# Substitutions at the interface of a minibinder with TnpV

## The starting interface

The starting design is a 94-residue minibinder that sets four strands and one helix against its target, the TnpV protein from Bacillota. All structures and binding effects described here come from computation, and none is measured.

Target sequence: MELNFIKCGDYYVPDIKLKETNIRLGKWGRMRKEYLRLAQPITFSEMVLSETLYEHCAEIEETAKKRLEIIIPQLAKAYGVTEQLKAENQIEWVRQMNACVAQAEETIKGELIYC

Starting binder sequence: GSSMFIQFLTFKKDEKTGKPVEVHLQIFVSYEEALESVESVLKRVDEPGLLRILLSFRKKDGSDSRIFKTVKDLSVESIKETLKEAYDEYEALQ

The binder's strands cover the target's N-terminal strands and the adjoining loop, where binder R66 and D64 form salt bridges with target D15 and K17, respectively. On the target's helical surface, binder I27 and F28 supply nonpolar contacts, while binder E33, E36 and S37 gather around target R37.

Each mutant carries one substitution and is compared with the template, the best design up to that point.

## Contacts with the target's loop and helical surface

D64Y, in binder strand 4, is predicted to be helpful. The aspartate's salt bridge with target K17 gives way to a tyrosine that lies against the same lysine and hydrogen-bonds to the backbone of target L18. Lysine has a long nonpolar stem, and covering it while adding a hydrogen bond may be worth more than the charge pair. The mutant becomes the template.

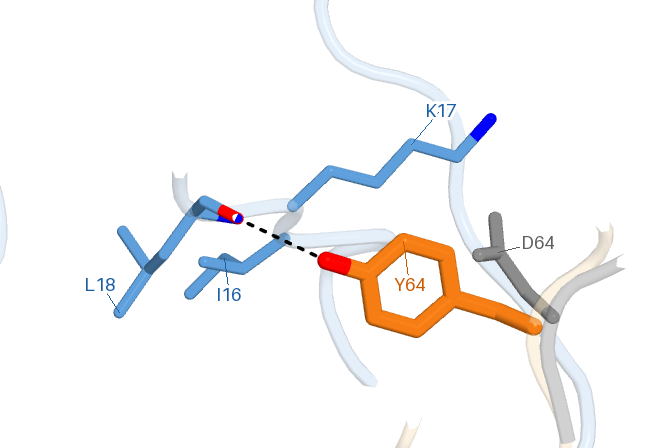
D64Y beside target I16, K17 and L18, with the old side chain in gray, the new one in orange and target residues in blue. Dashes in these pictures mark polar contacts in a single prediction; the text follows the consensus of the predictions, so the two can differ.

Q26V, in strand 2, is far inferior by the score. Glutamine contacts target P41 and hydrogen-bonds to the backbone of target R37, whereas valine keeps only the P41 contact. A new salt bridge between binder R58 and target E20 does not compensate. Valine's short, branched shape may suit the site poorly, although the contacts do not fully explain so large a drop.

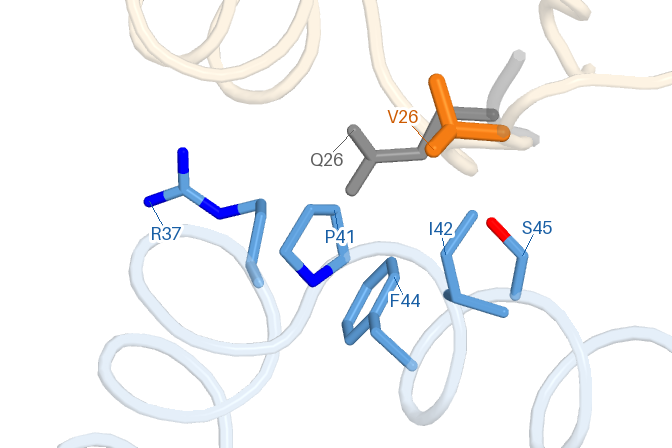
Q26V with target R37, P41, I42, F44 and S45.

By the model, R66N in strand 4 makes the design less likely to bind. Asparagine still touches target I6, but the salt bridge with target D15 disappears. The shorter, neutral side chain probably lacks both the reach and the charge to engage that aspartate, and R66 is retained.

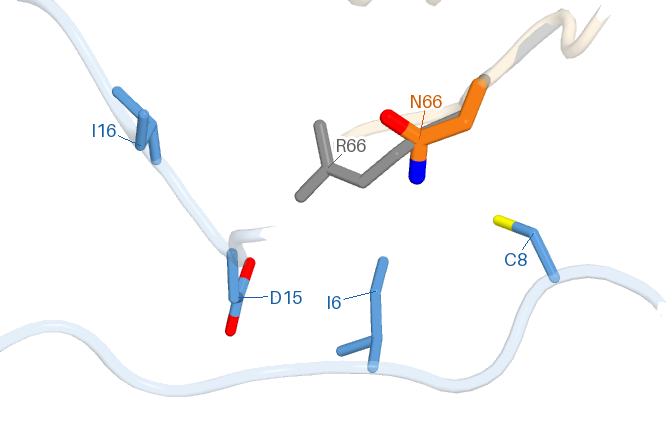
R66N near target I6, C8 and D15.

S2E, in the binder's N-terminal loop, is predicted to be harmless but brings no clear gain. Serine and glutamate both merely graze target E20, which suggests that the added charge is too peripheral to matter. The template keeps S2.

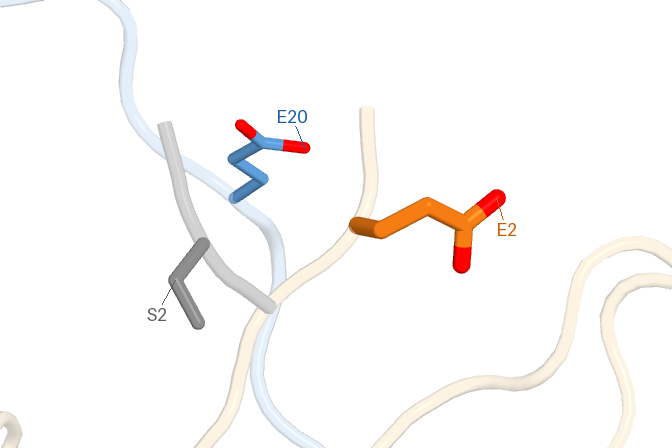
S2E beside target E20, with the old binder superimposed on the new pose.

## Contacts along the target's strands

E22F, in strand 2, is superior by the score. Glutamate rests against target P14, and phenylalanine keeps that contact while also reaching target F5. An aromatic ring plausibly suits these nonpolar neighbours better than a carboxylate does. Elsewhere, binder Q7 meets target I16, and binder L9 and L25 meet target P14. Binder Q26 loses its contacts with target R37 and P41, so these appear dispensable in this mutant. E22F joins D64Y in the template.

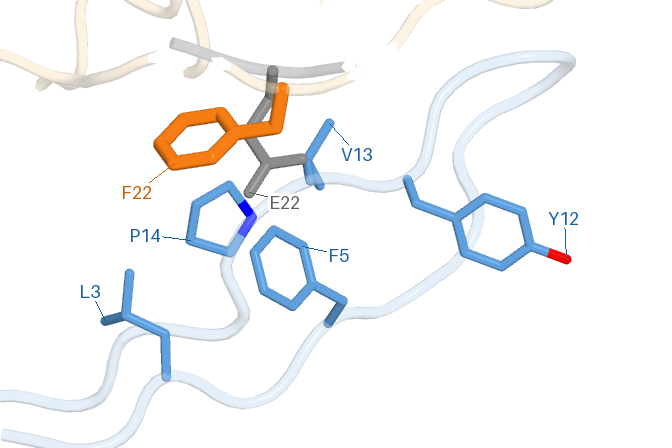
E22F with target L3, F5, Y12, V13 and P14.

Further along strand 2, L25G is predicted to be harmful. Leucine spans target P14 and L49, linking the strand and helical parts of the site, while glycine only brushes target S45. Binder E36 also stops packing against target R37. Removal of the nonpolar bridge is the likely cost, and glycine may loosen the strand as well.

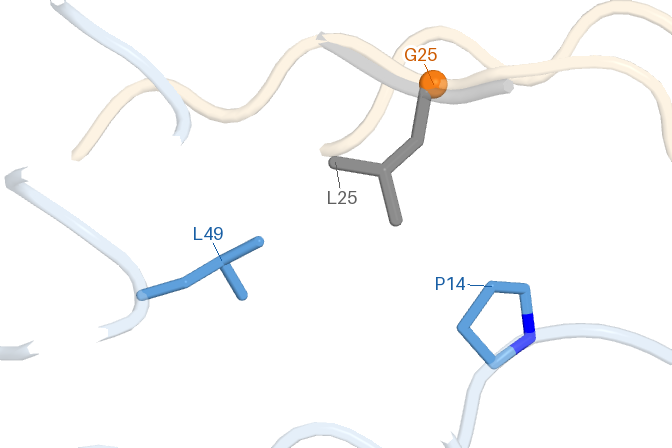
L25G with target P14 and L49.

The R66M mutant is much less likely to bind, by the model. Methionine is long and could in principle replace arginine against target I6, but it cannot form the salt bridge with target D15. The mutant cannot be placed reliably on the target, so its contacts are unknown. Both neutral replacements point to a role for the positive charge, without explaining why methionine costs so much.

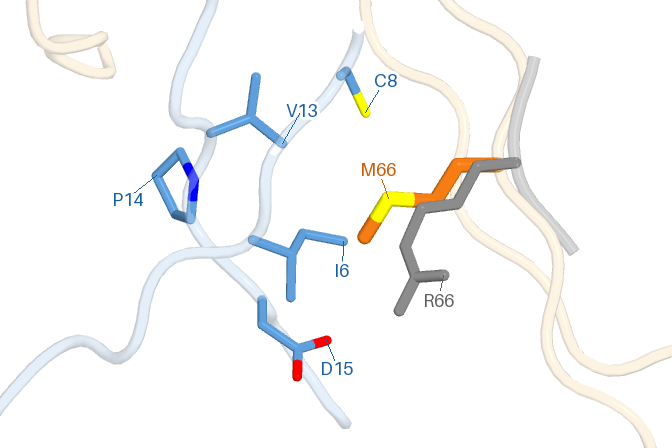
R66M overlaid on the template's pose, near target I6, C8 and D15.

In strand 1, F11D is predicted to be very harmful. The phenylalanine lies against target Y11, and aspartate finds no stable partner in its place. Three other contacts also disappear: binder Q7 with target I16, binder P20 with target Y11, and binder F22 with target F5. The ring therefore seems to support packing beyond its own site, which a small charged group cannot do.

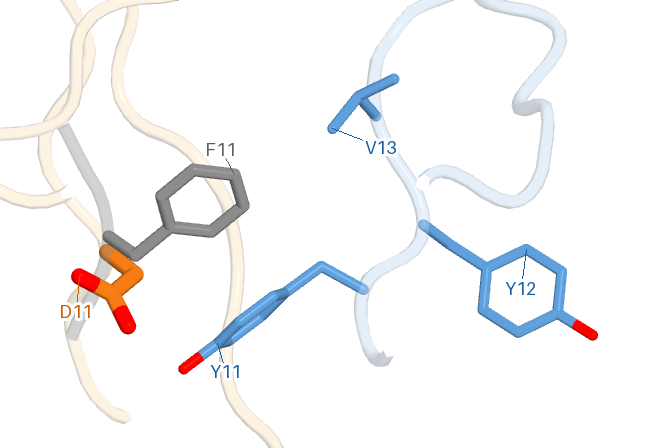
F11D beside target Y11, Y12 and V13.

L25M is inferior by the score. Methionine preserves leucine's contacts with target P14 and L49 and extends to target L3 and I16. However, binder I27 no longer packs against target S45, and binder R66 comes close to the like charge of target K17. The longer, more flexible side chain may gain its extra reach at the expense of the surrounding fit. Leucine stays in the template.

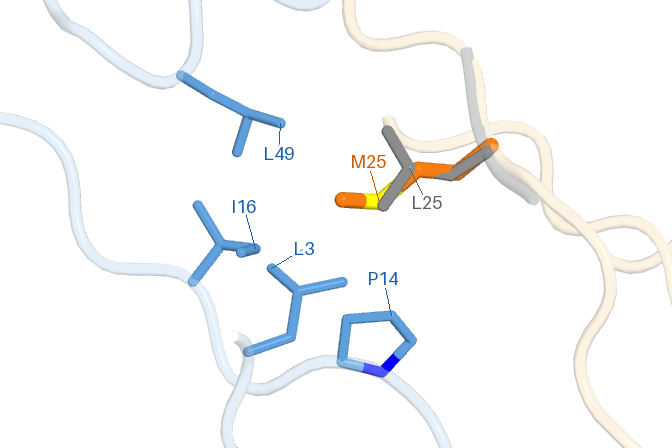
L25M among target L3, P14, I16 and L49.

With L54V in strand 3, the model makes binding less likely. Leucine reaches target V13, but valine, one carbon smaller, holds no lasting contact with the target. Binder F68 also loses target Y11, while binder V29 gains target V48. Nonpolar character alone appears insufficient here without leucine's length.

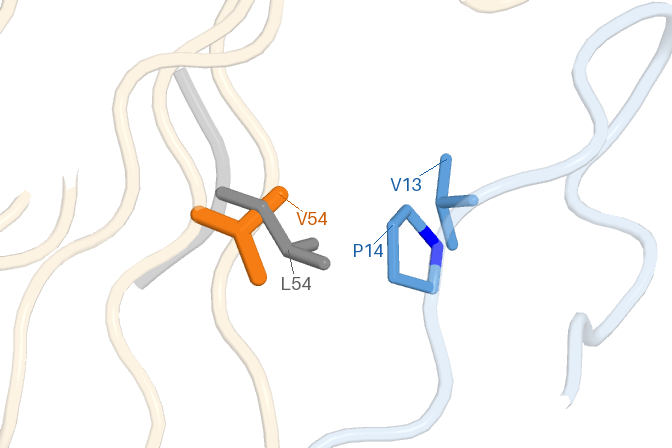
L54V near target V13 and P14.

## The helical surface and the interface rim

V29P, in the loop after strand 2, makes the design more likely to bind, by the model. Valine only skims target L18, V48 and Y54, whereas proline settles against target F44. Binder E33 also gains a salt bridge with target R37. Proline rings often pack well on aromatic side chains, and the restricted backbone may help position the helix that follows. The substitution is carried forward.

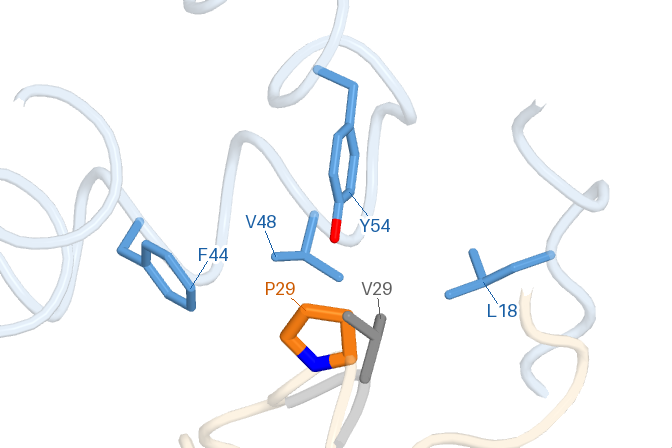
V29P with target L18, F44, V48 and Y54.

At the same position, P29G is far inferior by the score. Glycine gives up the contact with target F44 and makes no consistent replacement, and the salt bridge between binder E33 and target R37 is lost. Both interactions appear with proline and vanish with glycine, supporting the inference that a rigid residue here organizes this part of the interface.

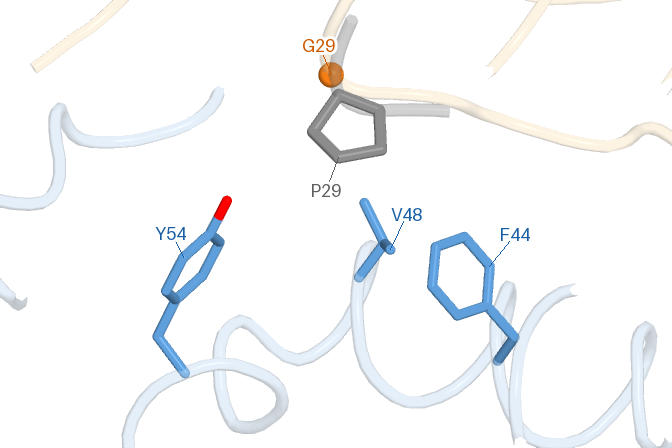
P29G with target F44, V48 and Y54.

I27Y, in strand 2, is predicted to be strongly harmful. Isoleucine sits against target S45, V48 and L49, and its backbone hydrogen-bonds to S45. The tyrosine mutant yields no trustworthy arrangement of the complex, so new contacts cannot be assigned. One plausible reading is that the large ring does not fit where the binder's backbone lies so close to the target.

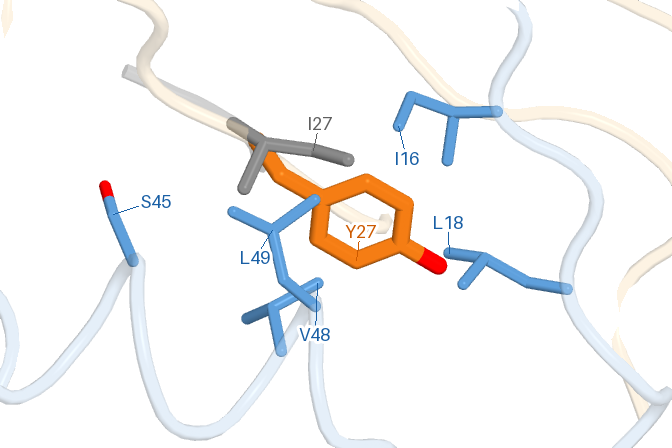
I27Y overlaid on the template's pose, near target S45, V48 and L49.

The neighbouring substitution Q26T is inferior by the score. In this template, glutamine has only a glancing contact with target S45, as does threonine, so the contacts do not explain the result. Threonine and valine both branch at the beta carbon, and that shared shape may be unfavorable here.

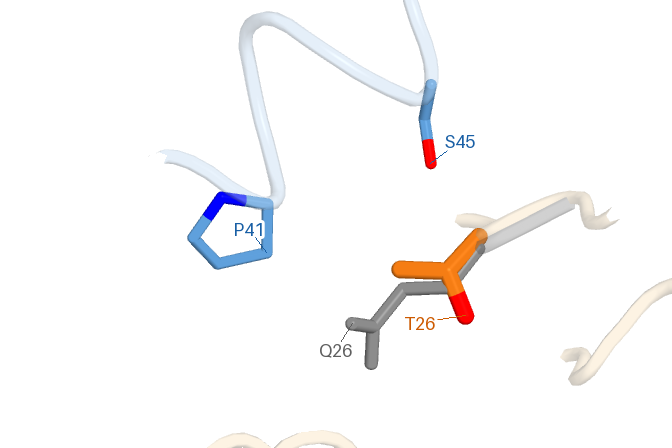
Q26T near target P41 and S45.

S2E, repeated on the current template, is again predicted to be harmless, with essentially no change. Serine lies at the fringe of target E20, and glutamate adds only a faint contact with target T21. Neither appears to contribute much, and the substitution is not adopted.

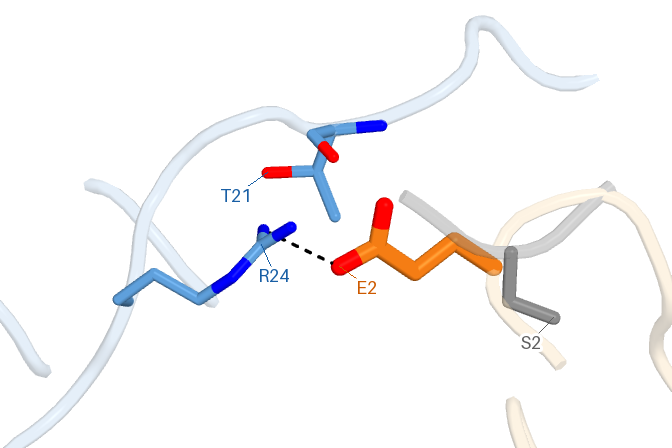
S2E near target T21 and R24.

By the model, E33S in helix 1 leaves the design far less likely to bind. Glutamate forms salt bridges with target K33 and R37, and also engages R37 through packing and a backbone hydrogen bond. Serine scarcely reaches R37, and binder Q7 loses its contact with target I16. This basic patch appears to need a long acidic partner.

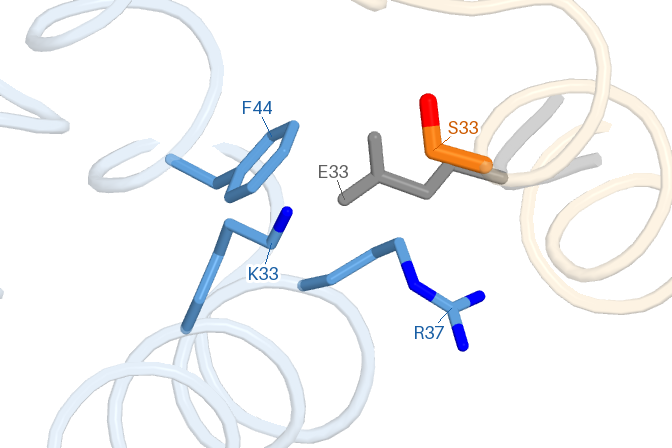
E33S with target K33, R37 and F44.

## The complete interface

The best design combines D64Y, E22F and V29P. It is far superior to the starting design by the score, and its interface is predicted with confidence.

Final binder sequence: GSSMFIQFLTFKKDEKTGKPVFVHLQIFPSYEEALESVESVLKRVDEPGLLRILLSFRKKDGSYSRIFKTVKDLSVESIKETLKEAYDEYEALQ

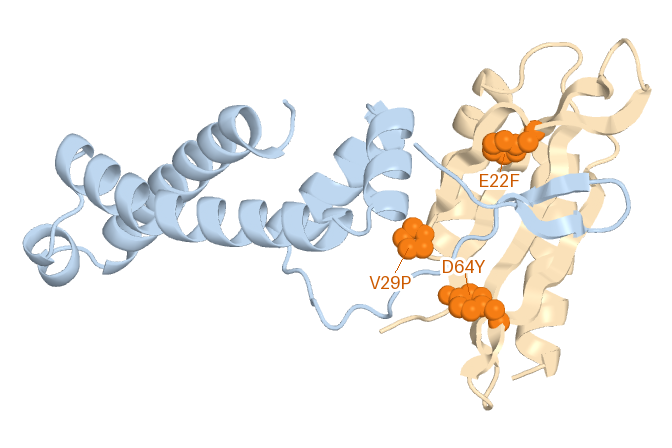
The final complex, with the target in pale blue, the binder in pale orange and the side chains changed by E22F, V29P and D64Y as orange spheres.

Along the target's strands, the predictions favor a binder with aromatic and aliphatic side chains large enough to reach the surface. Binder F11 covers target Y11, binder F22 covers target F5 and P14, and binder L54 reaches target V13. A leucine at binder position 25 connects target P14 with L49. Beside the target's loop, the preferred residues are an arginine at binder position 66 to pair with target D15, and a tyrosine at position 64 to meet target K17 and the L18 backbone.

On the helical surface, the predictions favor isoleucine at binder position 27 against target S45, V48 and L49, proline at position 29 against target F44, and glutamate at position 33 facing target K33 and R37. Glutamine is preferred to valine or threonine at position 26, while position 2 accepts serine or glutamate. The changes to avoid, by the model, are removing the charge at binder position 33 or 66, replacing the ring at 11 with an acid, shortening the leucine at 54, and placing glycine at 25 or 29. Greater length or bulk is also disfavored in the cases of methionine at 25 and tyrosine at 27, where the existing side chains already appear to fit.